Side-chain edits in a nanobody directed at an Aeromonas DUF2806 protein

The target is a DUF2806 domain-containing protein from an unclassified Aeromonas.

Target sequence: MADLPPPKKESSILSSQEQTLRLARSRGIDGMLTRNSDSTFEQRATFRHLADQAARQRNLEAIMVMASRNCEETAAGGEMDSDWLTRFLQLAEDISMVPMQQLWGRIFAIEIATPGRFSIRALTTLKEMTQREALLFQRI

Starting nanobody sequence, numbered sequentially rather than by an antibody scheme: EVQLVESGGGLVQAGGSLGLSCSASGLTSSILMMGWYRQAPGKQREFVARITPGGDTKYADTVKGRFTISRDNAKNTVYLQMNSLKPEDTAVYYCSSLSIGAKRYWGQGTLVTVSS

The two are predicted to dock like this:
Amino acid sequence: MADLPPPKKESSILSSQEQTLRLARSRGIDGMLTRNSDSTFEQRATFRHLADQAARQRNLEAIMVMASRNCEETAAGGEMDSDWLTRFLQLAEDISMVPMQQLWGRIFAIEIATPGRFSIRALTTLKEMTQREALLFQRI
Amino acid sequence: EVQLVESGGGLVQAGGSLGLSCSASGLTSSILMMGWYRQAPGKQREFVARITPGGDTKYADTVKGRFTISRDNAKNTVYLQMNSLKPEDTAVYYCSSLSIGAKRYWGQGTLVTVSS
């Protein structure tokens, strides 16, 4: 036991229990998995909430950067359906893969230029696709 | 009630410099881009420059290397630094913003006159 190098853990091979605990800690849900919790339930709940909101904010901002890059400087100022916009934002905040963020950003830019181009059903369907499925469907 | 207010216009000698600013207030949606357009007497309004929230810029070919667009993220304010001004730059300069709701807003314009 003392023969293992303390500063170099065997990080390439972890038991499934160790992997589960690592994942739970990264998400703030480790309280049921440890003998000695270093945090209260309320602290873990708060950490989880803030981490989730930060991730969603990062996703939306990345998508809006892509959208703004794809908007024509002469884009028409047609009014976007507010229900469409609300639903788009709700769906997009979970999109963390960069190629999918680029696709969702392009979709938003197209809708700004030509409102009504994408239905809410189309957005919901796209959300459920994997990156591979979505890229094959688009046939770049 | 969204308002875009330009300032900084005026009379300047050819070869001179002038800085414009545009403050946005009353915004109800996030801004996708802000920019500048200009309209010379007897001509159509033309694109000059725009900047995105991420800092990406684009310029009309006629102003590249002479004009610089920048922004103050904290104030919803965009600036246009105009150097090496020419009489051909004489125009009313308009600020514009495009929101995520697809609504485009325009300022009242500020006159820039470049004398030879």

All structures and binding effects described here are computed, and none has been measured.

Step 1. R50N, in the binder's CDR2, is disfavored by the calculation, so the starting design remains the current lead. The arginine only grazes target S68, R69 and E73, yet with asparagine the nanobody cannot be placed reliably. Asparagine is shorter and neutral, and a plausible cost is the loss of a long, positively charged side chain near the acidic E73.

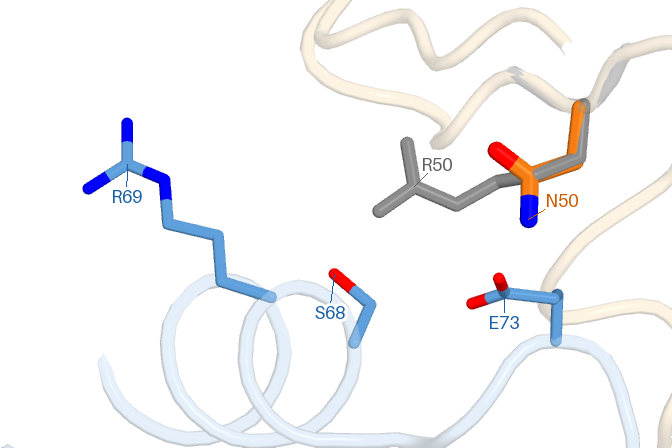
R50N is overlaid on the earlier design's pose, with the old side chain in gray, the new one in orange and target S68, R69 and E73 in blue. Dashes in these pictures mark polar contacts in a single prediction; the text follows the consensus of the predictions, so the two can differ.

Step 2. With L32P in CDR1, predicted binding is weaker. The leucine rests against M64 and F108, hydrophobic residues on the target's helices, whereas the proline variant has no dependable bound geometry. Proline has less reach, restricts the backbone and lacks an amide hydrogen, so either poorer packing or an altered loop could be responsible.

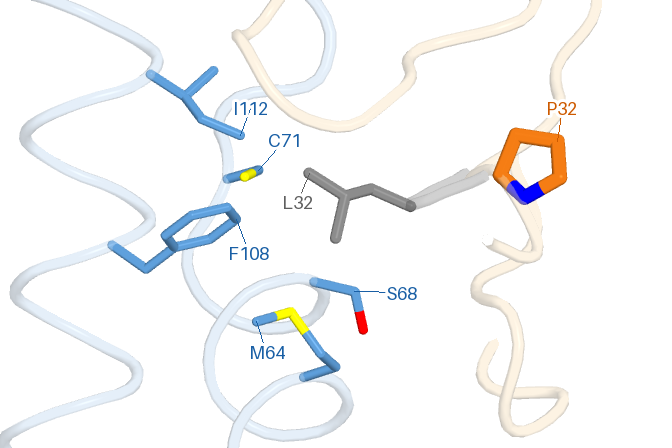
L32P is overlaid on the earlier pose near target M64, F108 and I112.

Step 3. L32S is also expected to hurt, and leucine stays. Serine avoids proline's backbone restrictions, but this complex is uncertain too. Both replacements remove the branched hydrocarbon that meets target M64 and F108, which suggests that nonpolar bulk matters at this position.

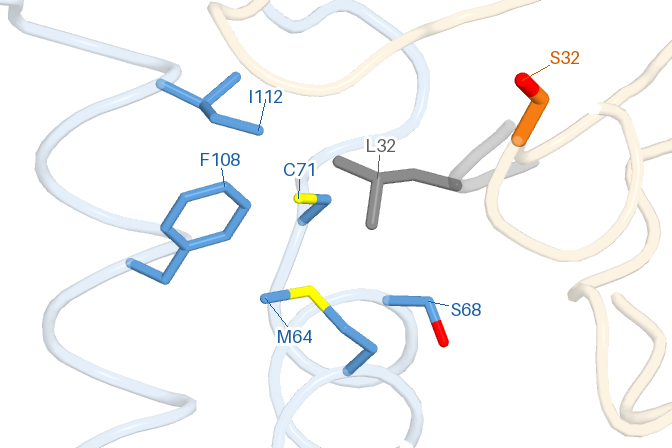
L32S is superimposed on the earlier pose beside target M64, F108 and I112.

Step 4. The calculation disfavors D56I in CDR2. The aspartate lies against target R69 and forms a salt bridge with it, while the isoleucine variant finds no convincing orientation. A hydrocarbon cannot complement the arginine's positive charge, and that is the likely drawback.

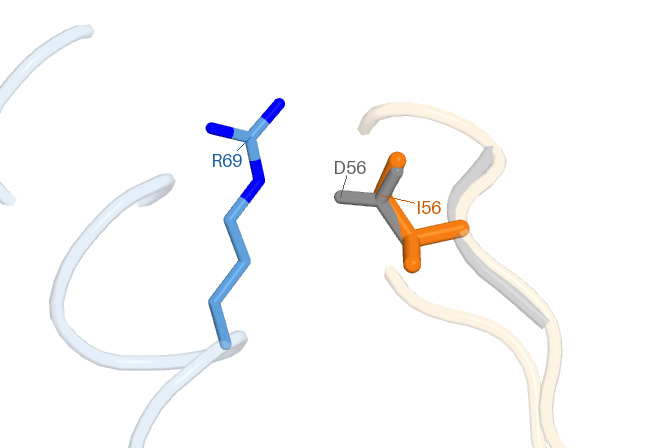
D56I is overlaid on the earlier pose next to target R69.

Step 5. D56N gives weaker predicted binding as well, and aspartate is kept. Asparagine has nearly the same size and can still form hydrogen bonds, but it cannot make a salt bridge with target R69. The variant's placement is unreliable. That even so close a substitute falls short points to the negative charge as the useful feature.

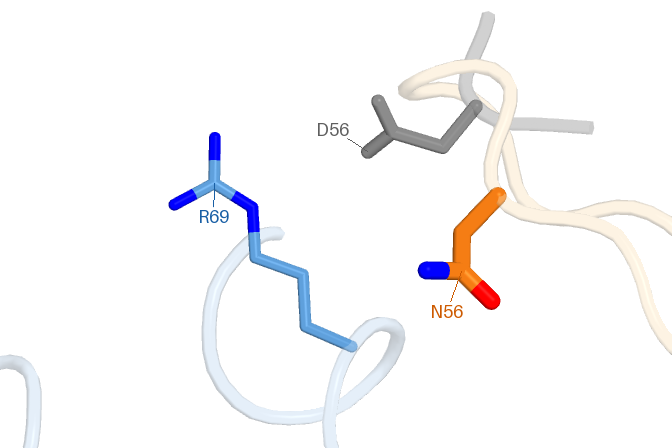
D56N is shown with target R69.

Step 6. A102M, in CDR3, is expected to hurt. The alanine's methyl group fits against target M80 and I112, and no trustworthy arrangement emerges with methionine. Although the neighbors are hydrophobic, there may be too little room for a longer side chain. Crowding here could also disturb the adjacent backbone hydrogen bond between binder G101 and target M80.

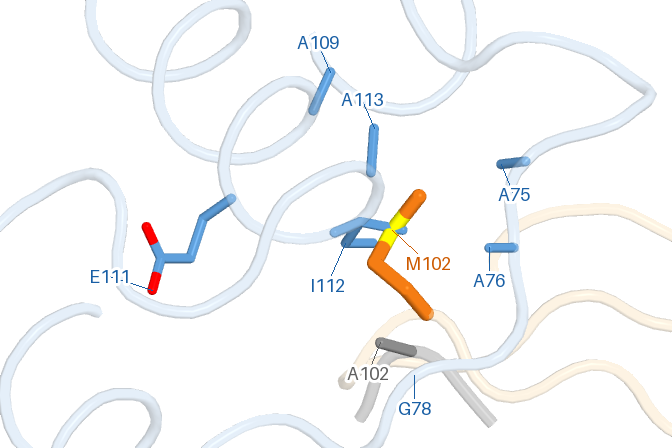
A102M is overlaid on the earlier pose among target residues including A75, G78 and I112.

Step 7. M33Y, in CDR1, is strongly favored by the calculation, and this variant becomes the current lead. Methionine makes only glancing contact with target S68 and C71. Tyrosine packs against C71 and forms a hydrogen bond to the backbone of target E72. Elsewhere, binder A102 gains a backbone-to-backbone hydrogen bond with target G78. The rigid ring and its hydroxyl appear to suit a loop that offers both a packing surface and free backbone groups, and they may help settle that loop against CDR3.

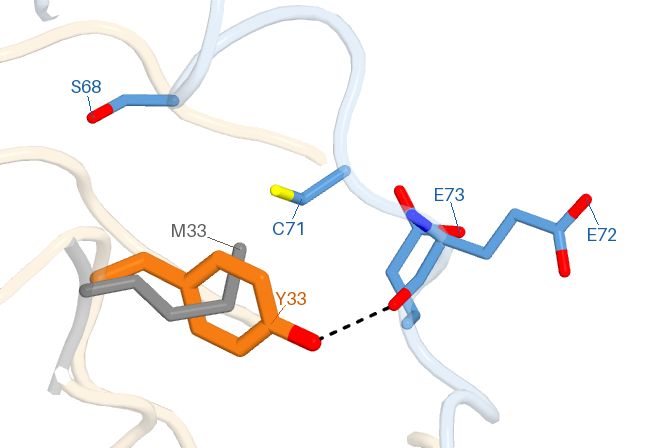
M33Y is shown with target S68, C71, E72 and E73.

Step 8. K103R, in CDR3, leaves predicted binding essentially unchanged and is not carried forward. Lysine and arginine each just brush target G78. Exchanging one long, positive side chain for another seems to matter little where there is so little contact.

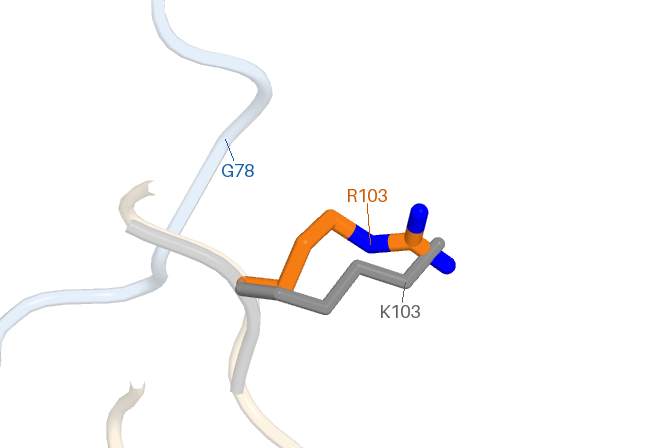
K103R is shown beside target G78.

Step 9. Predicted binding is much weaker with Y33N. The tyrosine supplies packing against target C71 and a hydrogen bond to the E72 backbone, while the asparagine variant cannot be positioned with confidence. Asparagine has hydrogen-bonding groups of its own, but it is probably too short to use them in the same way, and it lacks the ring's broad surface.

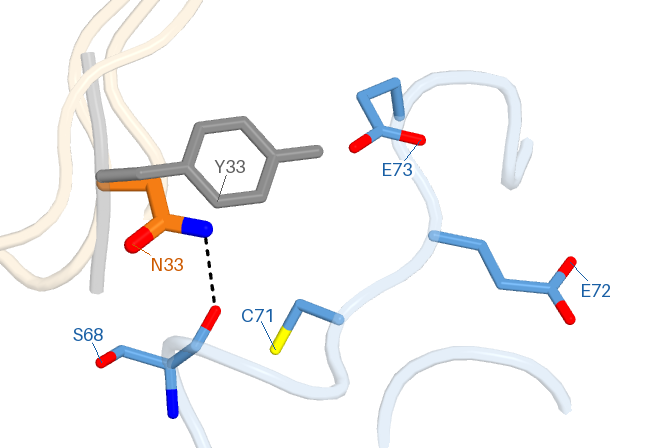
Y33N is shown with target S68, C71, E72 and E73.

Step 10. Y33L is strongly disfavored too, so tyrosine stays. Leucine only skims target S68, C71 and E72, without the tyrosine's close packing or hydrogen bond. The neighboring binder residue L32 also loses its backbone hydrogen bond to target S68 and its packing against F108 and I112. Methionine, asparagine and leucine all fare far worse than tyrosine, which suggests that this position needs reach, a flat surface and a polar tip together. These variants do not separate the contribution of the ring from that of the hydroxyl.

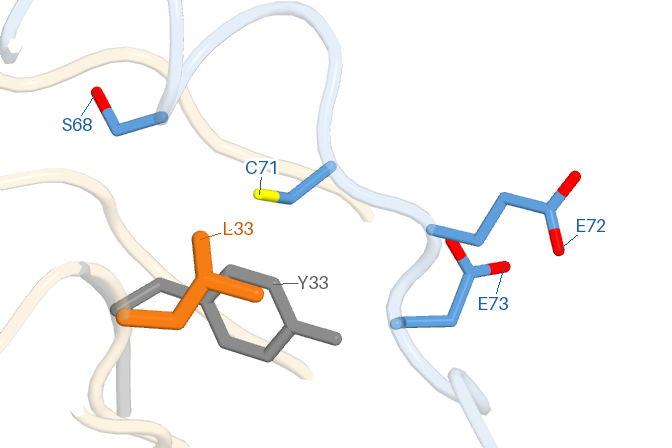
Y33L is shown against target S68, C71, E72 and E73.

Step 11. D56G is expected to hurt considerably. Glycine removes the side chain that both packs and pairs with target R69, and the resulting complex is poorly defined. Added flexibility in CDR2 may contribute, but the loss of charge is common to glycine, asparagine and isoleucine and is the simplest explanation for all three.

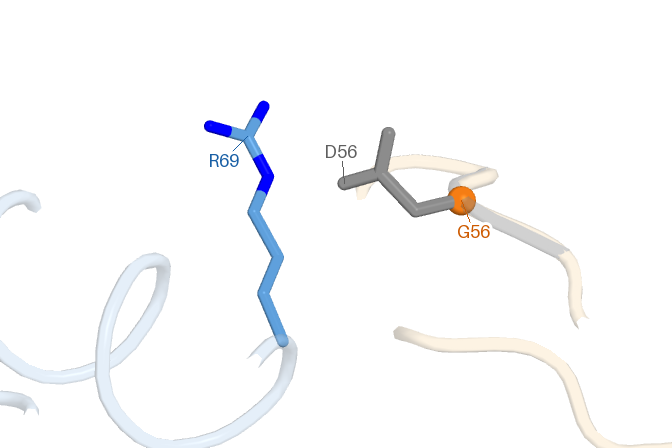
D56G is superimposed on the earlier pose next to target R69.

Step 12. With R50L, predicted binding is much weaker. The arginine still has only marginal contact with target S68, R69 and E73, and the leucine variant yields no reliable binding mode. Those light contacts do not account for so large an effect. Since a polar and a nonpolar neutral replacement are both disfavored, electrostatic attraction to E73 remains a reasonable inference.

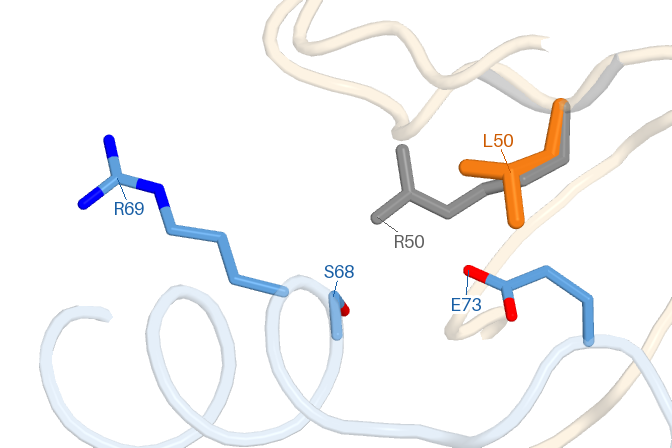
R50L is overlaid on the earlier pose near target S68, R69 and E73.

Step 13. The calculation strongly disfavors R104M in CDR3. In the current lead, the arginine donates a hydrogen bond to the backbone of target A75 and lies against A76. With methionine, the nanobody's position is in doubt. Methionine keeps much of the length but has neither charge nor a side-chain donor, so the guanidinium group is probably what holds this part of the target loop.

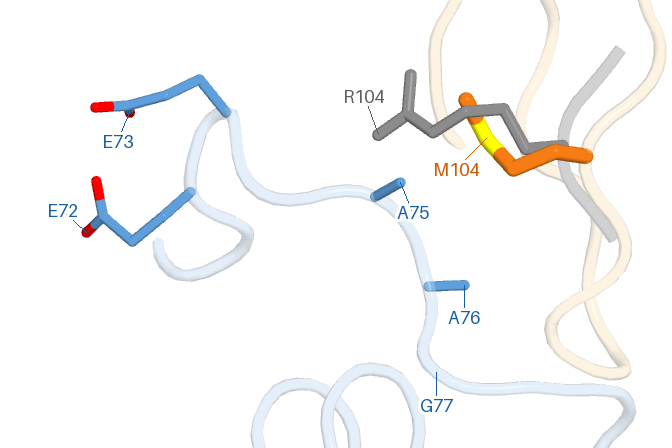
R104M is shown with target E72, E73, A75, A76 and G77.

Step 14. S99I, also in CDR3, makes predicted binding much weaker. The serine scarcely meets target I112, and the isoleucine variant has no credible placement, so the contacts leave the result unexplained. One possibility is that a bulky, beta-branched residue changes the shape of the loop that presents binder I100, G101 and A102 to the target.

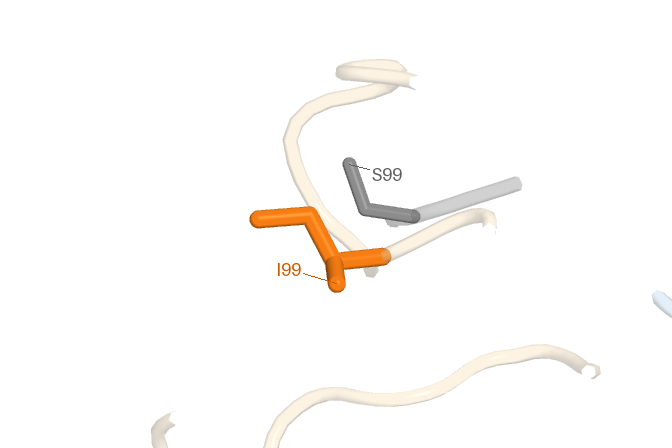
S99I is shown with no target residue close enough to be drawn.

Step 15. R104H is expected to hurt substantially, and arginine is retained. Histidine can donate a hydrogen bond, but it is shorter and mostly uncharged at neutral pH. The variant's structure is too uncertain to show anything replacing the contacts with target A75 and A76. Taken with the methionine result, this suggests a need for a long side chain that ends in a positively charged donor.

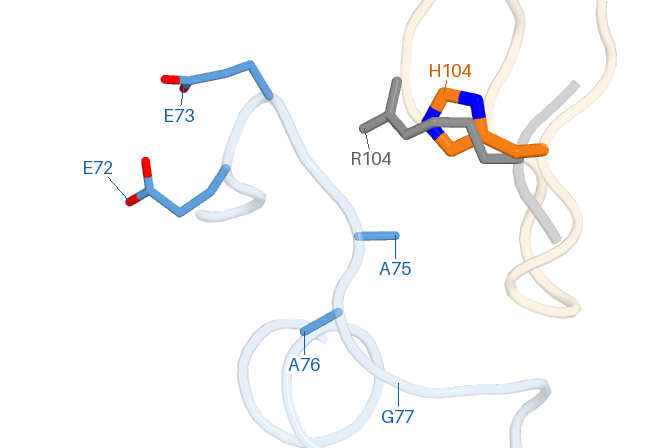
R104H is shown beside target E72, E73, A75, A76 and G77.

Step 16. P53K, in CDR2, is strongly disfavored by the calculation. Proline makes only faint contact with target S68, and the lysine variant does not settle into a dependable orientation. Its positive charge may be poorly tolerated near the target's hydrophobic M64 and V65 or the like-charged R69, although the contacts do not establish a cause.

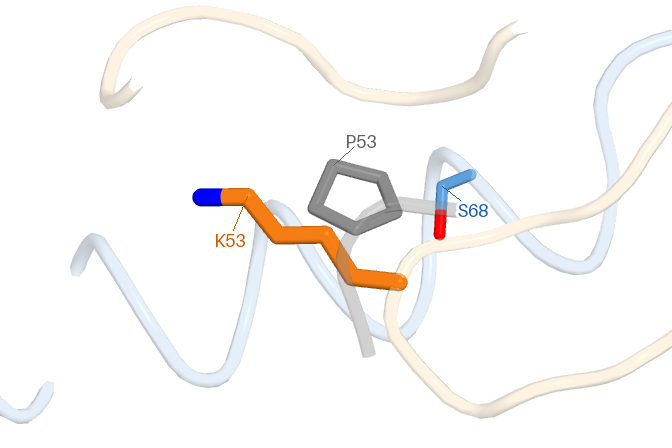
P53K is shown with target S68.

Step 17. With P53I, predicted binding is stronger, and the edit joins M33Y in the current lead. Where proline hardly reaches target S68, isoleucine packs against M64, V65 and S68 on the helix. Other contacts shift as well. Binder L32 gains packing against target M64 but gives up its backbone hydrogen bond to S68 and its packing against F108 and I112. Binder I100 gains contact with target L85, and binder R104 gains a hydrogen bond to the backbone of target E73. Better coverage of the helix's nonpolar face is the likely benefit. Lysine also removes the proline and is disfavored, so freeing the backbone is not a sufficient explanation.

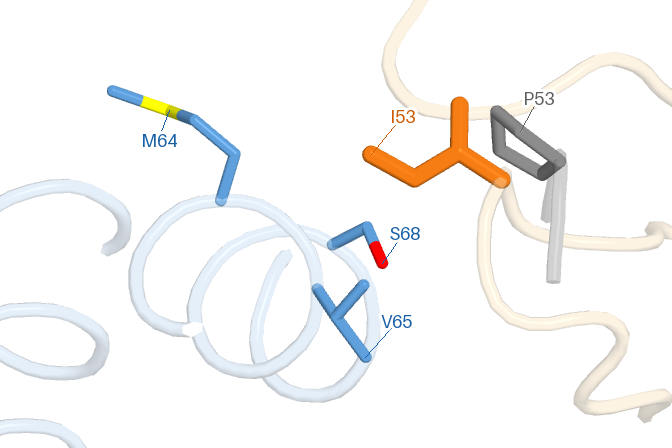
P53I is shown with target M64, V65 and S68.

Step 18. K103R, now made alongside I53, is expected neither to help nor to hurt, and the current lead keeps its lysine. The lysine lightly touches target G78 and E79, whereas arginine forms a salt bridge with E79. The new pairing brings no clear predicted gain, perhaps because the cost of shedding water and immobilizing a flexible side chain offsets the attraction.

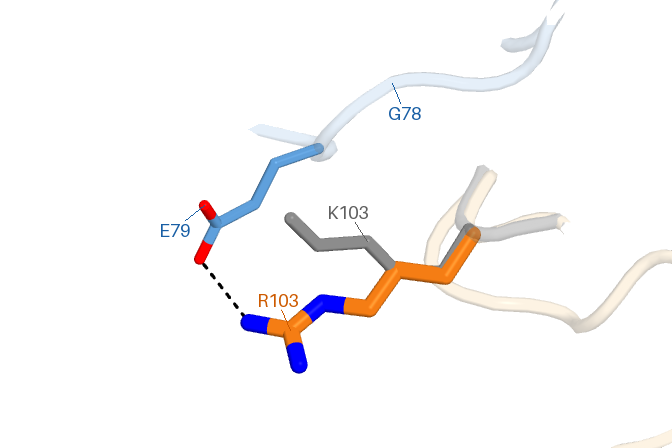
K103R is shown with target G78 and E79.

The best design overall is M33Y+P53I. Its predicted binding is much stronger than that of the starting nanobody, and its interface is modelled with moderate confidence.

Final sequence: EVQLVESGGGLVQAGGSLGLSCSASGLTSSILYMGWYRQAPGKQREFVARITIGGDTKYADTVKGRFTISRDNAKNTVYLQMNSLKPEDTAVYYCSSLSIGAKRYWGQGTLVTVSS

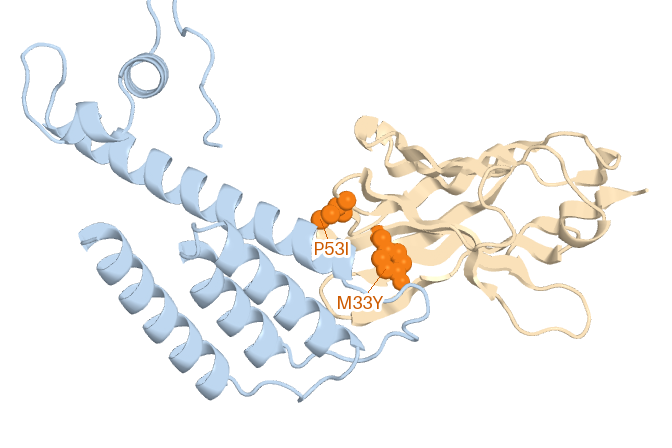
The whole final complex is shown with the target in pale blue, the binder in pale orange and the side chains changed by M33Y+P53I as orange spheres.

On this target's helices, the predictions favor hydrophobic side chains that fit the surface. Binder L32, I53 and I100 gather around target M64, with I53 also covering V65 and I100 reaching L85 and F108. Binder L98 and A102 meet target I112. The charged target residue R69 calls instead for a negative partner, supplied by binder D56.

Along the target loop from C71 to M80, the predictions favor hydrogen bonds to the backbone and positive charge around E73. Tyrosine at binder position 33 gives the largest predicted gain, and in the final model it packs against target C71 and E72 while bonding to the backbone of E72 and E73. Binder Y37 and R104 also bond to the loop's backbone, and binder G101 and A102 do so through their own main chains. Binder R50 and K58 form salt bridges with target E73, and binder F47 packs against it.

The calculation argues against neutralizing binder R50, D56 or R104, shortening L32, replacing Y33 with a nonaromatic residue, putting lysine at position 53, or adding bulk at S99 or A102. Lysine and arginine serve about equally at binder position 103. The favored binder keeps its charged anchors and the small residues of CDR3, with a tyrosine at position 33 to engage the target loop and a branched hydrophobic residue at position 53 to cover the helix.